# Editing a minibinder against 6-carboxy-5,6,7,8-tetrahydropterin synthase

The target is bacterial 6-carboxy-5,6,7,8-tetrahydropterin synthase.

Target sequence: MFEIKVTEQFCASHQLRGHDGRCENLHGHNWQVDVAAESRELDKIGVVVDFEEVKRTLHDILEEFDHRNLNDCPPFDNGKNPTAELLAEHIYASLEKAFGAGRFRFTSVTVWETKDACATYRP

Starting binder: GLSDKEFLRLVRRSLRRIRRRFRRLEKRAERLGDEDHAIMFSVFVQNLADHDEEIARFDSAEIRRNRRRLRRYIRRLKRRAREYERAMKKR

Folding the sequences together gives this model.
């Protein structure tokens, strides 16, 4: 089994509603997104998938959030909290849609809200 | 077309201009008492400053590898600044 990981970053603010309905203050972050993919077999040139292809696709997904308030961006523009967990799930779904079924599979998306706190989505 | 160095100089000039636009937005949010947007714009200003410093260290190979990404980035940032400038004018 072979695994690869790629990392991209973006800058955005978000505001969360707590259990009691209170809005927290708007927080701005430099977000980091780590994506893992795996395959039992390598392709003709010996890779799981081209790093640059995954990084470019991930960058295209993240550019919709970059220098925005996540609360103004789909899927978070209708009251859904833009948590690290839900952002990780959304990015995973977007990657799956972009690449489809094939020899390799994405295994996780990890979203770092700060340098020391992250959430990971695994399907 | 432009040499790698000339291209990078133009990107950096654009980043500094966009950063000034977001700094003006930050100051306007402060004058309006809109602390949340002032904080957001402050974070965007710092992020752009950090990126400017990062790309200043690019060698020619890094510049060539990133030409299209940097062009798209500048276009996107200009669009973001314009959107916020329009929104803040309503206030």
């Amino acid at each position: 089994m072979f695994e690869i990981k790629v990392t991209e970053q973006f800058c955005a603010s978000h505001q969360l509603r707590g259990h009691d309905g209170r809005c927290e203050n708007l927080h701005g972050h430099n977000w980091q997104v780590d994506v893992a993919a795996e395959s039992r077999e390598l392709d003709k040139i010996g890779v799981v998938v081209d790093f640059e292809e995954v990084k470019r696709t991930l960058h295209d997904i993240l550019e919709e959030f970059d220098h925005r308030n996540l609360n103004d961006c789909p899927p978070f523009d209708n009251g859904k909290n833009p948590t690290a967990e839900l952002l990780a799930e959304h990015i995973y779904a977007s990657l799956e849609k972009a690449f489809g079924a094939g020899r390799f599979r994405f295994t996780s998306v990890t979203v770092w809200e700060t340098k020391d706190a992250c959430a990971t989505y695994r399907p | 077309g432009l040499s790698d160095k000339e291209f990078l100089r133009l990107v950096r000039r654009s980043l500094r201009r966009i950063r000034r636009r977001f700094r003006r937005l930050e100051k306007r949010a402060e004058r309006l008492g809109d602390e949340d947007h002032a904080i957001m714009f402050s974070v965007f200003v710092q992020n752009l400053a950090d990126h400017d410093e990062e790309i200043a260290r690019f060698d020619s190979a890094e510049i060539r590898r990133n030409r299209r990404r940097l062009r798209r980035y500048i276009r996107r940032l200009k669009r973001r600044a314009r959107e916020y400038e329009r929104a803040m004018k309503k206030r």

All structures and binding effects here are computed predictions, not measurements.

## Mutant 1

The binder edits are I to Q at position 39 in helix 2, plus R to F at position 65 and Y to K at position 73 in helix 3. I39 grazes target L26, Y73 grazes target D66 and H67, and R65 has no steady partner.

Engagement with the target likely remains about steady, so the starting design stays as the template. F65 rests against target E52, but Q39 and K73 only skim the surface, which may be why little changes.

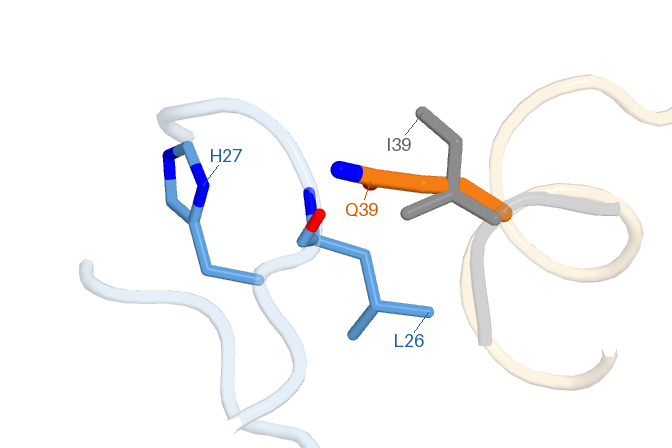
I to Q at position 39 beside target L26 and H27, with the old side chain gray, the new one orange and target residues blue. These views use one predicted model apiece and draw its polar contacts as dashes; the text follows the consensus of the predictions, so the two can differ.

## Mutant 2

Helix 3 takes Y to F at position 73, L to A at position 77 and Y to R at position 84. L77 sits against target H67, while both tyrosines brush its loop.

The predicted result is far weaker binding, and the edits are dropped. No reliable pose emerges, so lost leucine packing is only a possible cause.

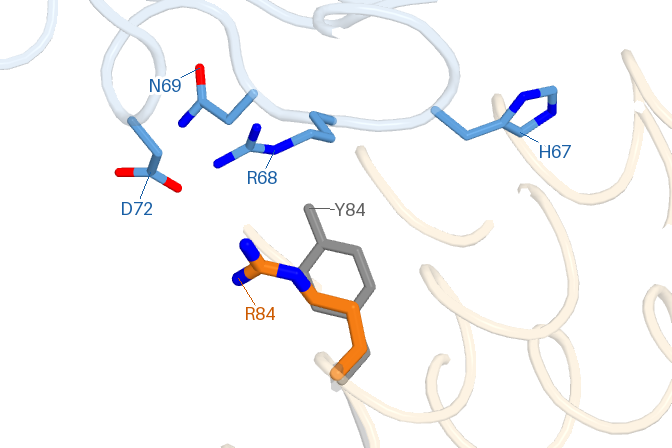
Y to R at position 84, with target H67, R68, N69 and D72.

## Mutant 3

I to Q at position 39 and Y to K at position 73 return, with R to N at position 76. I39 and Y73 make only glancing contacts, whereas R76 salt-bridges target E63 and D66.

The model estimates greatly boosted binding, and this becomes the template. K73 now bridges target E63 and D66, and N76 hydrogen-bonds to E63. Q39 meets target H27 and hydrogen-bonds to the G28 backbone. Since K73 lacks those bridges in mutant 1, shortening residue 76 plausibly gives it access to the acids, though no edit is tested alone.

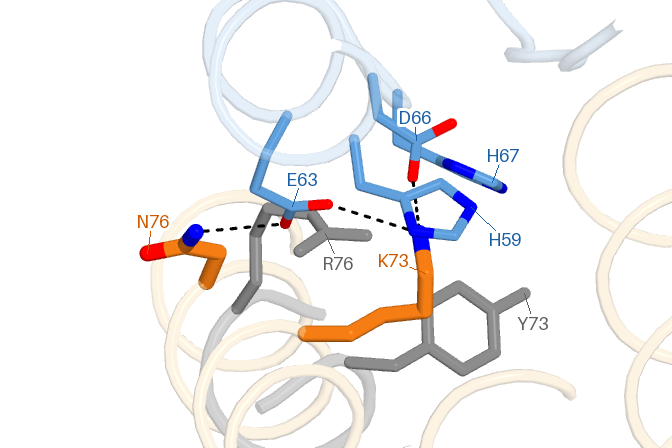
R to N at position 76 and Y to K at position 73, with target H59, E63, D66 and H67.

## Mutant 4

This one pairs M to V at position 40 with R to F at position 65. M40 lies against target S13, and R65 just reaches target E52.

The modelled complex appears more stable than the template and replaces it. V40 contacts target S13, L26 and H27, while F65 leans on target E52. Compact valine may fit these loops better, although a few contacts elsewhere disappear and either edit could be responsible.

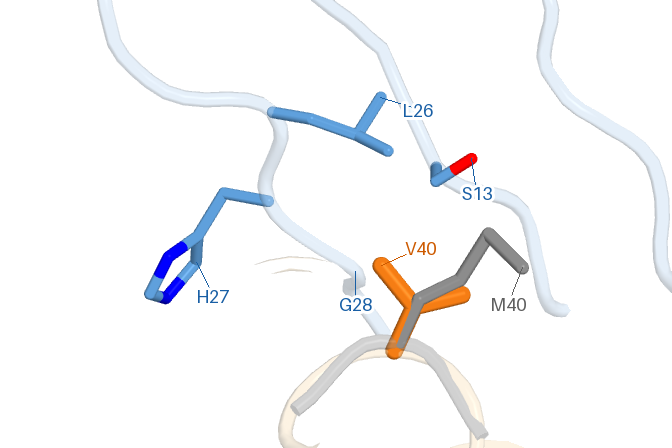
M to V at position 40, with target S13, L26, H27 and G28.

## Mutant 5

Next come V to Y at position 40, N to L at position 47 and R to K at position 69. V40 nestles among target S13, L26 and H27. N47 touches target C11 and H67 and hydrogen-bonds to N30, while R69 meets target H59.

These edits are predicted to compromise affinity severely, so the template stays. There is no trustworthy pose to inspect, but tyrosine may crowd the loops, and leucine's side chain cannot hydrogen-bond.

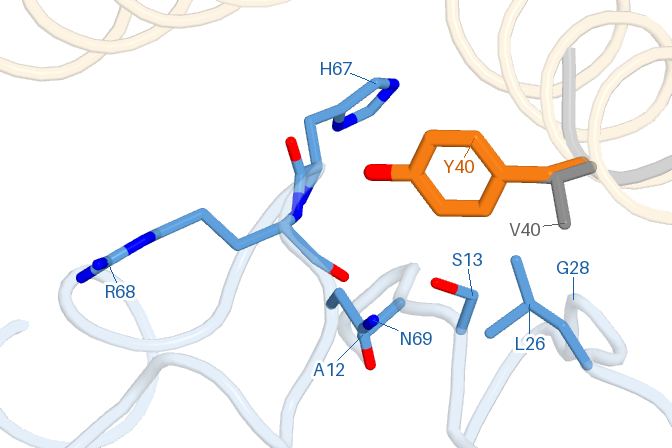
V to Y at position 40, laid onto the template's pose, with target A12, S13, L26, G28 and H67 to N69.

## Mutant 6

The edits are R to E at position 69 and N to Q at position 76. R69 contacts target H59, and N76 hydrogen-bonds to target E63.

Modelling suggests the binder loses affinity, and neither edit is kept. E69 pairs with target R56 and Q76 reaches the target's E63 backbone, but binder R80 loses its salt bridge to E63. The longer amide may disturb that network.

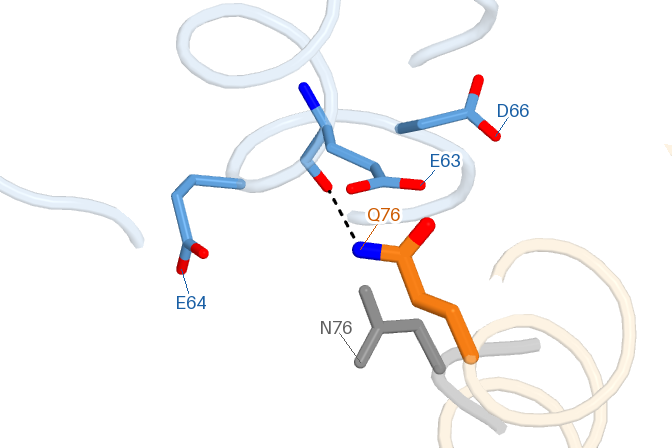
N to Q at position 76, with target E63, E64 and D66.

## Mutant 7

Here we have R to W at position 72 and R to F at position 80. R72 salt-bridges target D60. R80 bridges target E63, hydrogen-bonds to the E63 and D66 backbones, and lies against the like-charged target R68.

Engagement likely fades, leaving the template unchanged. W72 rests on target E63 and F80 on target R68, but aromatic packing seems a poor exchange for charge pairing and hydrogen bonds.

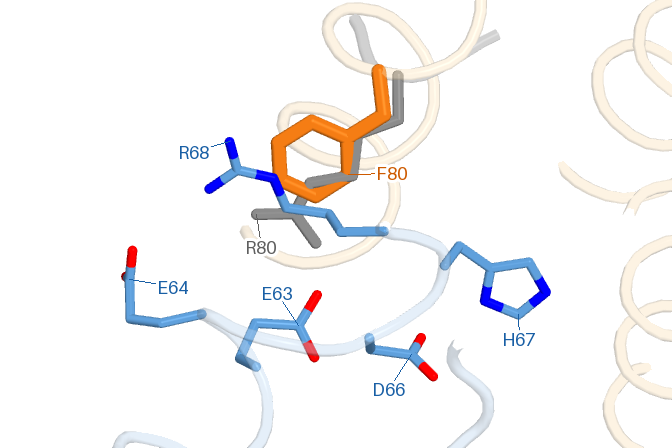
R to F at position 80, with target E63, E64 and D66 to R68.

## Mutant 8

This combines F to Y at position 22 in helix 1, F to V at position 44 and R to E at position 72. Both phenylalanines touch target H67, F44 also covers target C11 and A12, and R72 pairs with target D60.

What this produces is much weaker predicted binding, and it is set aside. The binder cannot be placed confidently. Valine may leave a central gap, and glutamate may repel target D60.

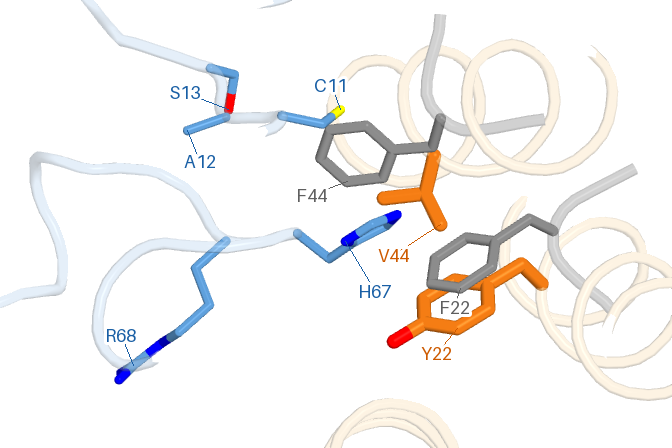
F to V at position 44 and F to Y at position 22, with target C11 to S13, H67 and R68.

## Mutant 9

The edits are R to Y at position 69 and R to Y at position 80. R69 touches target H59, while R80 engages target E63, D66 and R68.

The model estimates diminished binding, so the template holds. The tyrosines keep the packing on target H59 and R68, but R80's polar contacts vanish, as does binder K73's bridge to target E63. Again, a ring apparently replaces only part of what R80 does.

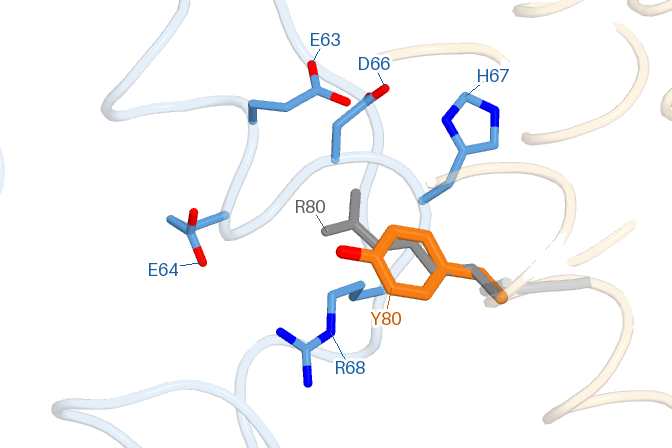
R to Y at position 80, with target E63, E64 and D66 to R68.

## Mutant 10

Now take F to L at position 65 and R to N at position 72. F65 leans on target E52, and R72 bridges target D60.

The modelled complex appears about as stable as the template, which is retained. L65 preserves the E52 contact, while N72 only brushes target E63. Binder R68 picks up the bridge to target D60, which may compensate.

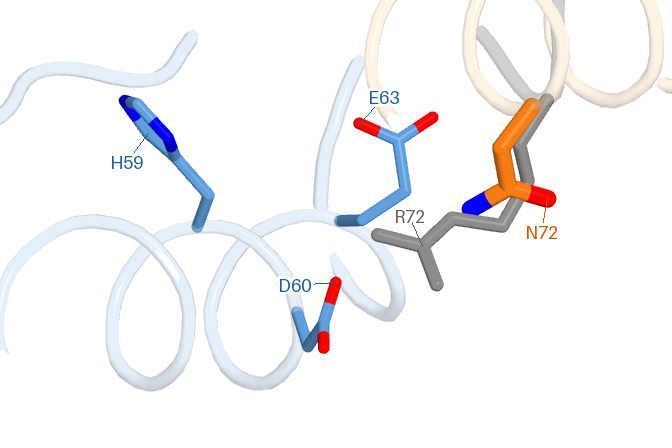
R to N at position 72, with target H59, D60 and E63.

## Mutant 11

This mutant carries K to P at position 73 and Y to S at position 84. K73 bridges target E63 and D66, and Y84 skims target S13 and H67 to N69.

The pair is expected to compromise affinity heavily and is discarded. No dependable pose results. Proline removes the charge and probably distorts helix 3, though losing Y84 could also matter.

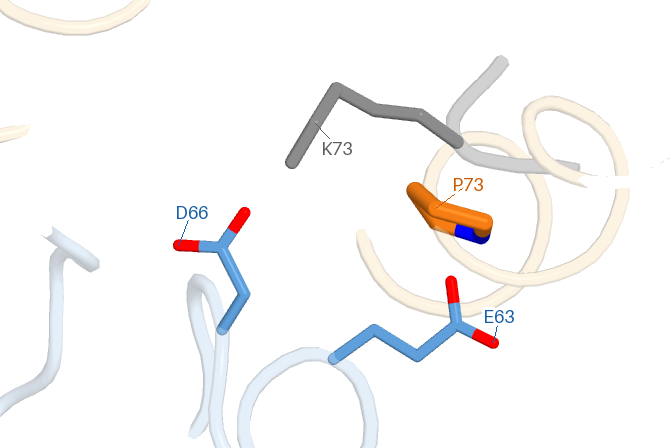
K to P at position 73, with target E63 and D66.

## Mutant 12

The edits are D to G at position 36, V to A at position 45 and N to W at position 66. D36, in helix 2, touches target N25, and the others make no lasting target contact.

Modelling suggests the binder gains affinity, making this the new template. W66 lies against target H59, and binder R69 adds a bridge to target D60 and packing on R56, despite the like charge. G36 only grazes target L26 and A45 stays off the target. Tryptophan's broad ring is thus an appealing explanation, but its effect is not isolated.

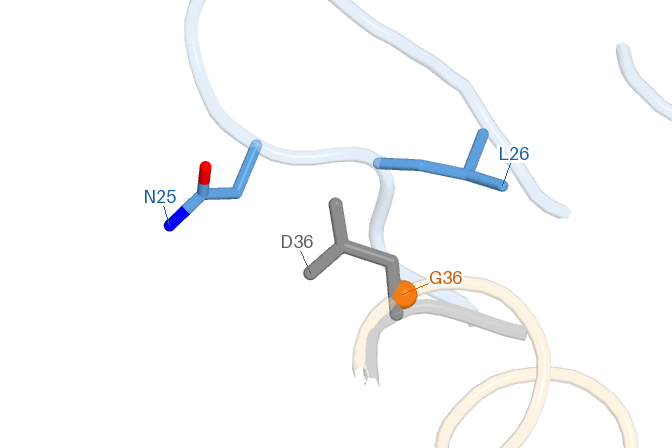
D to G at position 36, with target N25 and L26.

## Mutant 13

Starting residues return with V to M at position 40, F to R at position 65 and N to R at position 76. V40 contacts target S13, L26 and H27, F65 covers target E52 and R56, and N76 hydrogen-bonds to target E63.

Engagement likely fades, so the template stands. M40 misses target H27, R76 bridges target E64, and binder K73 and R80 lose their bridges to target E63. This fits the idea that a long residue at 76 interferes with its neighbours.

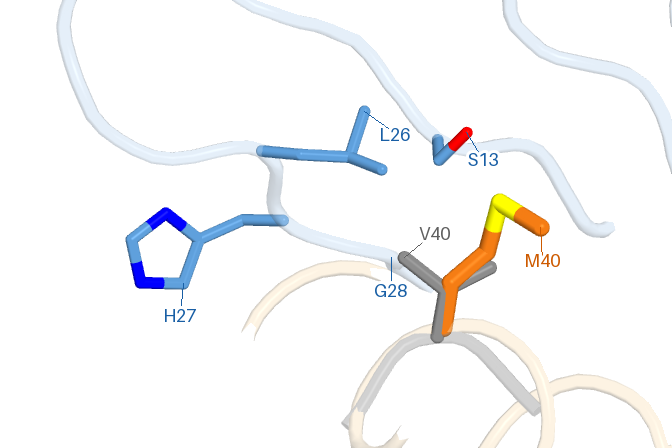
V to M at position 40, with target S13, L26, H27 and G28.

## Mutant 14

Next are F to M at position 22, R to L at position 69 and L to V at position 77. F22 and L77 both touch target H67, while R69 contacts target R56 and H59 and bridges D60.

The result is weaker computed binding, and nothing carries forward. V77 still meets target H67, but M22 hardly does, and L69 keeps only target H59. Binder K73 and R80 give up their target E63 bridges as R72 gains one. Looser packing and lost charge pairing may both contribute.

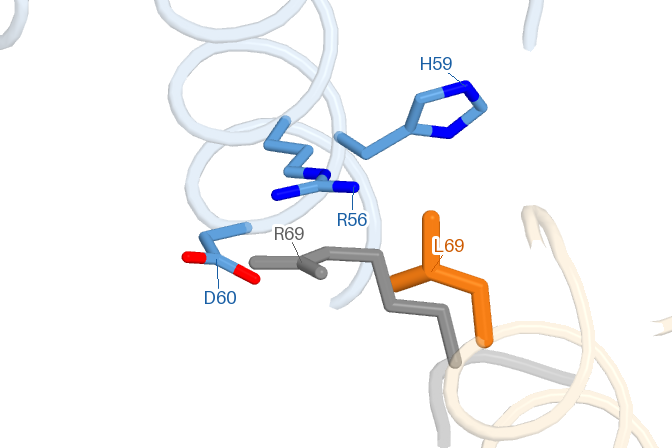
R to L at position 69, with target R56, H59 and D60.

## Mutant 15

This combines L to E at position 48, L to V at position 77 and R to A at position 80. Both leucines press on target H67, and R80 engages target E63, D66 and R68.

The model estimates diminished binding, and the template is kept. E48 hydrogen-bonds to target H67 and V77 still touches it, but A80 scarcely reaches the target. Binder N47 also loses its hydrogen bond to target N30. The lost polar contacts probably outweigh the new ones.

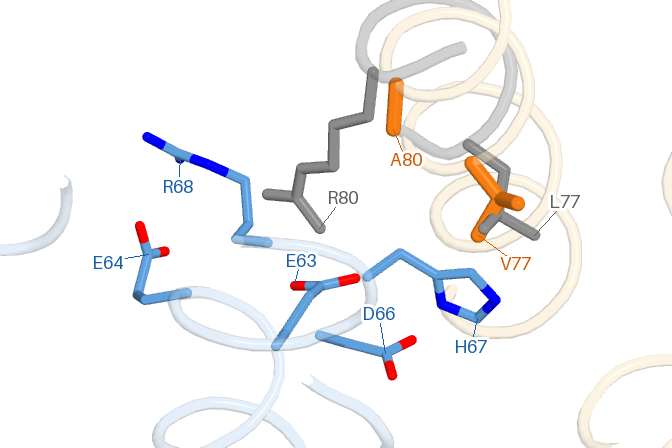
R to A at position 80 and L to V at position 77, with target E63, E64 and D66 to R68.

## Mutant 16

The edits are R to H at position 69 and L to A at position 77. R69 spans target R56, H59 and D60, and L77 rests on target H67.

The predicted complex appears less stable than the template and is not adopted. H69 hydrogen-bonds to target D60 and the R56 backbone, but A77 loses touch with the target, and binder K73 and R80 no longer bridge target E63. Alanine may be too small to seat this stretch of helix.

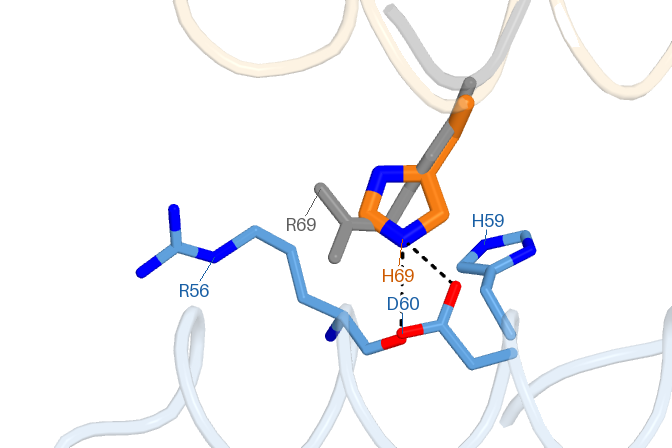
R to H at position 69, with target R56, H59 and D60.

## Mutant 17

Here the edits are G to I at position 36, Q to A at position 39 and R to I at position 80. G36 grazes target L26, Q39 hydrogen-bonds to the target's G28 backbone, and R80 engages target E63, D66 and R68.

These edits are predicted to compromise affinity, so the template remains. I36 contacts target N25 and L26, I80 contacts target H67 and R68, and A39 has no steady partner. Extra hydrophobic packing apparently does not repay the lost polar contacts.

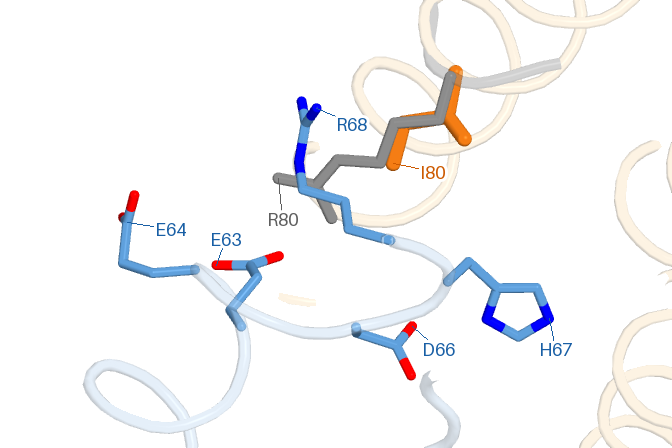
R to I at position 80, with target E63, E64 and D66 to R68.

## What the predictions favor

The best design is mutant 12, predicted to bind far better than the start. It combines the edits of mutants 3, 4 and 12, giving G36, Q39, V40, A45, F65, W66, K73 and N76.

Final binder: GLSDKEFLRLVRRSLRRIRRRFRRLEKRAERLGDEGHAQVFSVFAQNLADHDEEIARFDSAEIRFWRRRLRRKIRNLKRRAREYERAMKKR

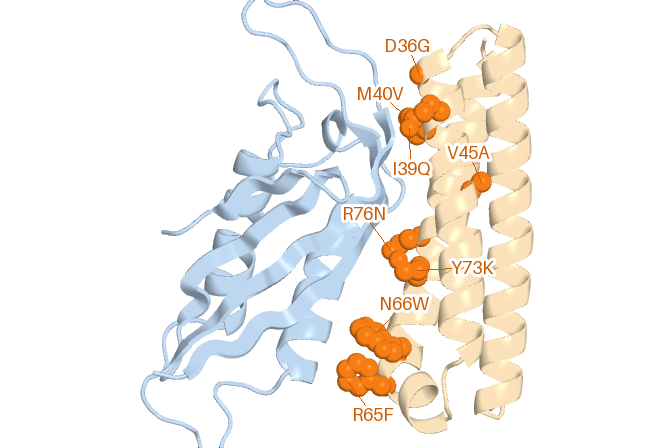
The final complex, with the target pale blue, the binder pale orange and side chains that differ from the start as orange spheres.

Because edits always come in groups, preferences at single positions are inferences. The predictions favor a hydrophobic cradle for target H67, built from binder F22, F44, L48 and L77. Along helix 2, they favor compact valines at 40 and 43 against the target's loops, with amides at 39 and 47 to hydrogen-bond to target G28 and N30.

On helix 3, they favor positive side chains at 69, 73 and 80 facing target D60, E63 and D66, with a short, neutral asparagine at 76. Binder R72 seems more replaceable when a neighbour takes over its bridge. Phenylalanine or leucine at 65 and tryptophan at 66 extend the packing to target E52 and H59.

The predictions argue against shrinking the cradle, adding bulk at 40, lengthening 76, putting proline in helix 3, or trading R80's polar contacts for packing alone.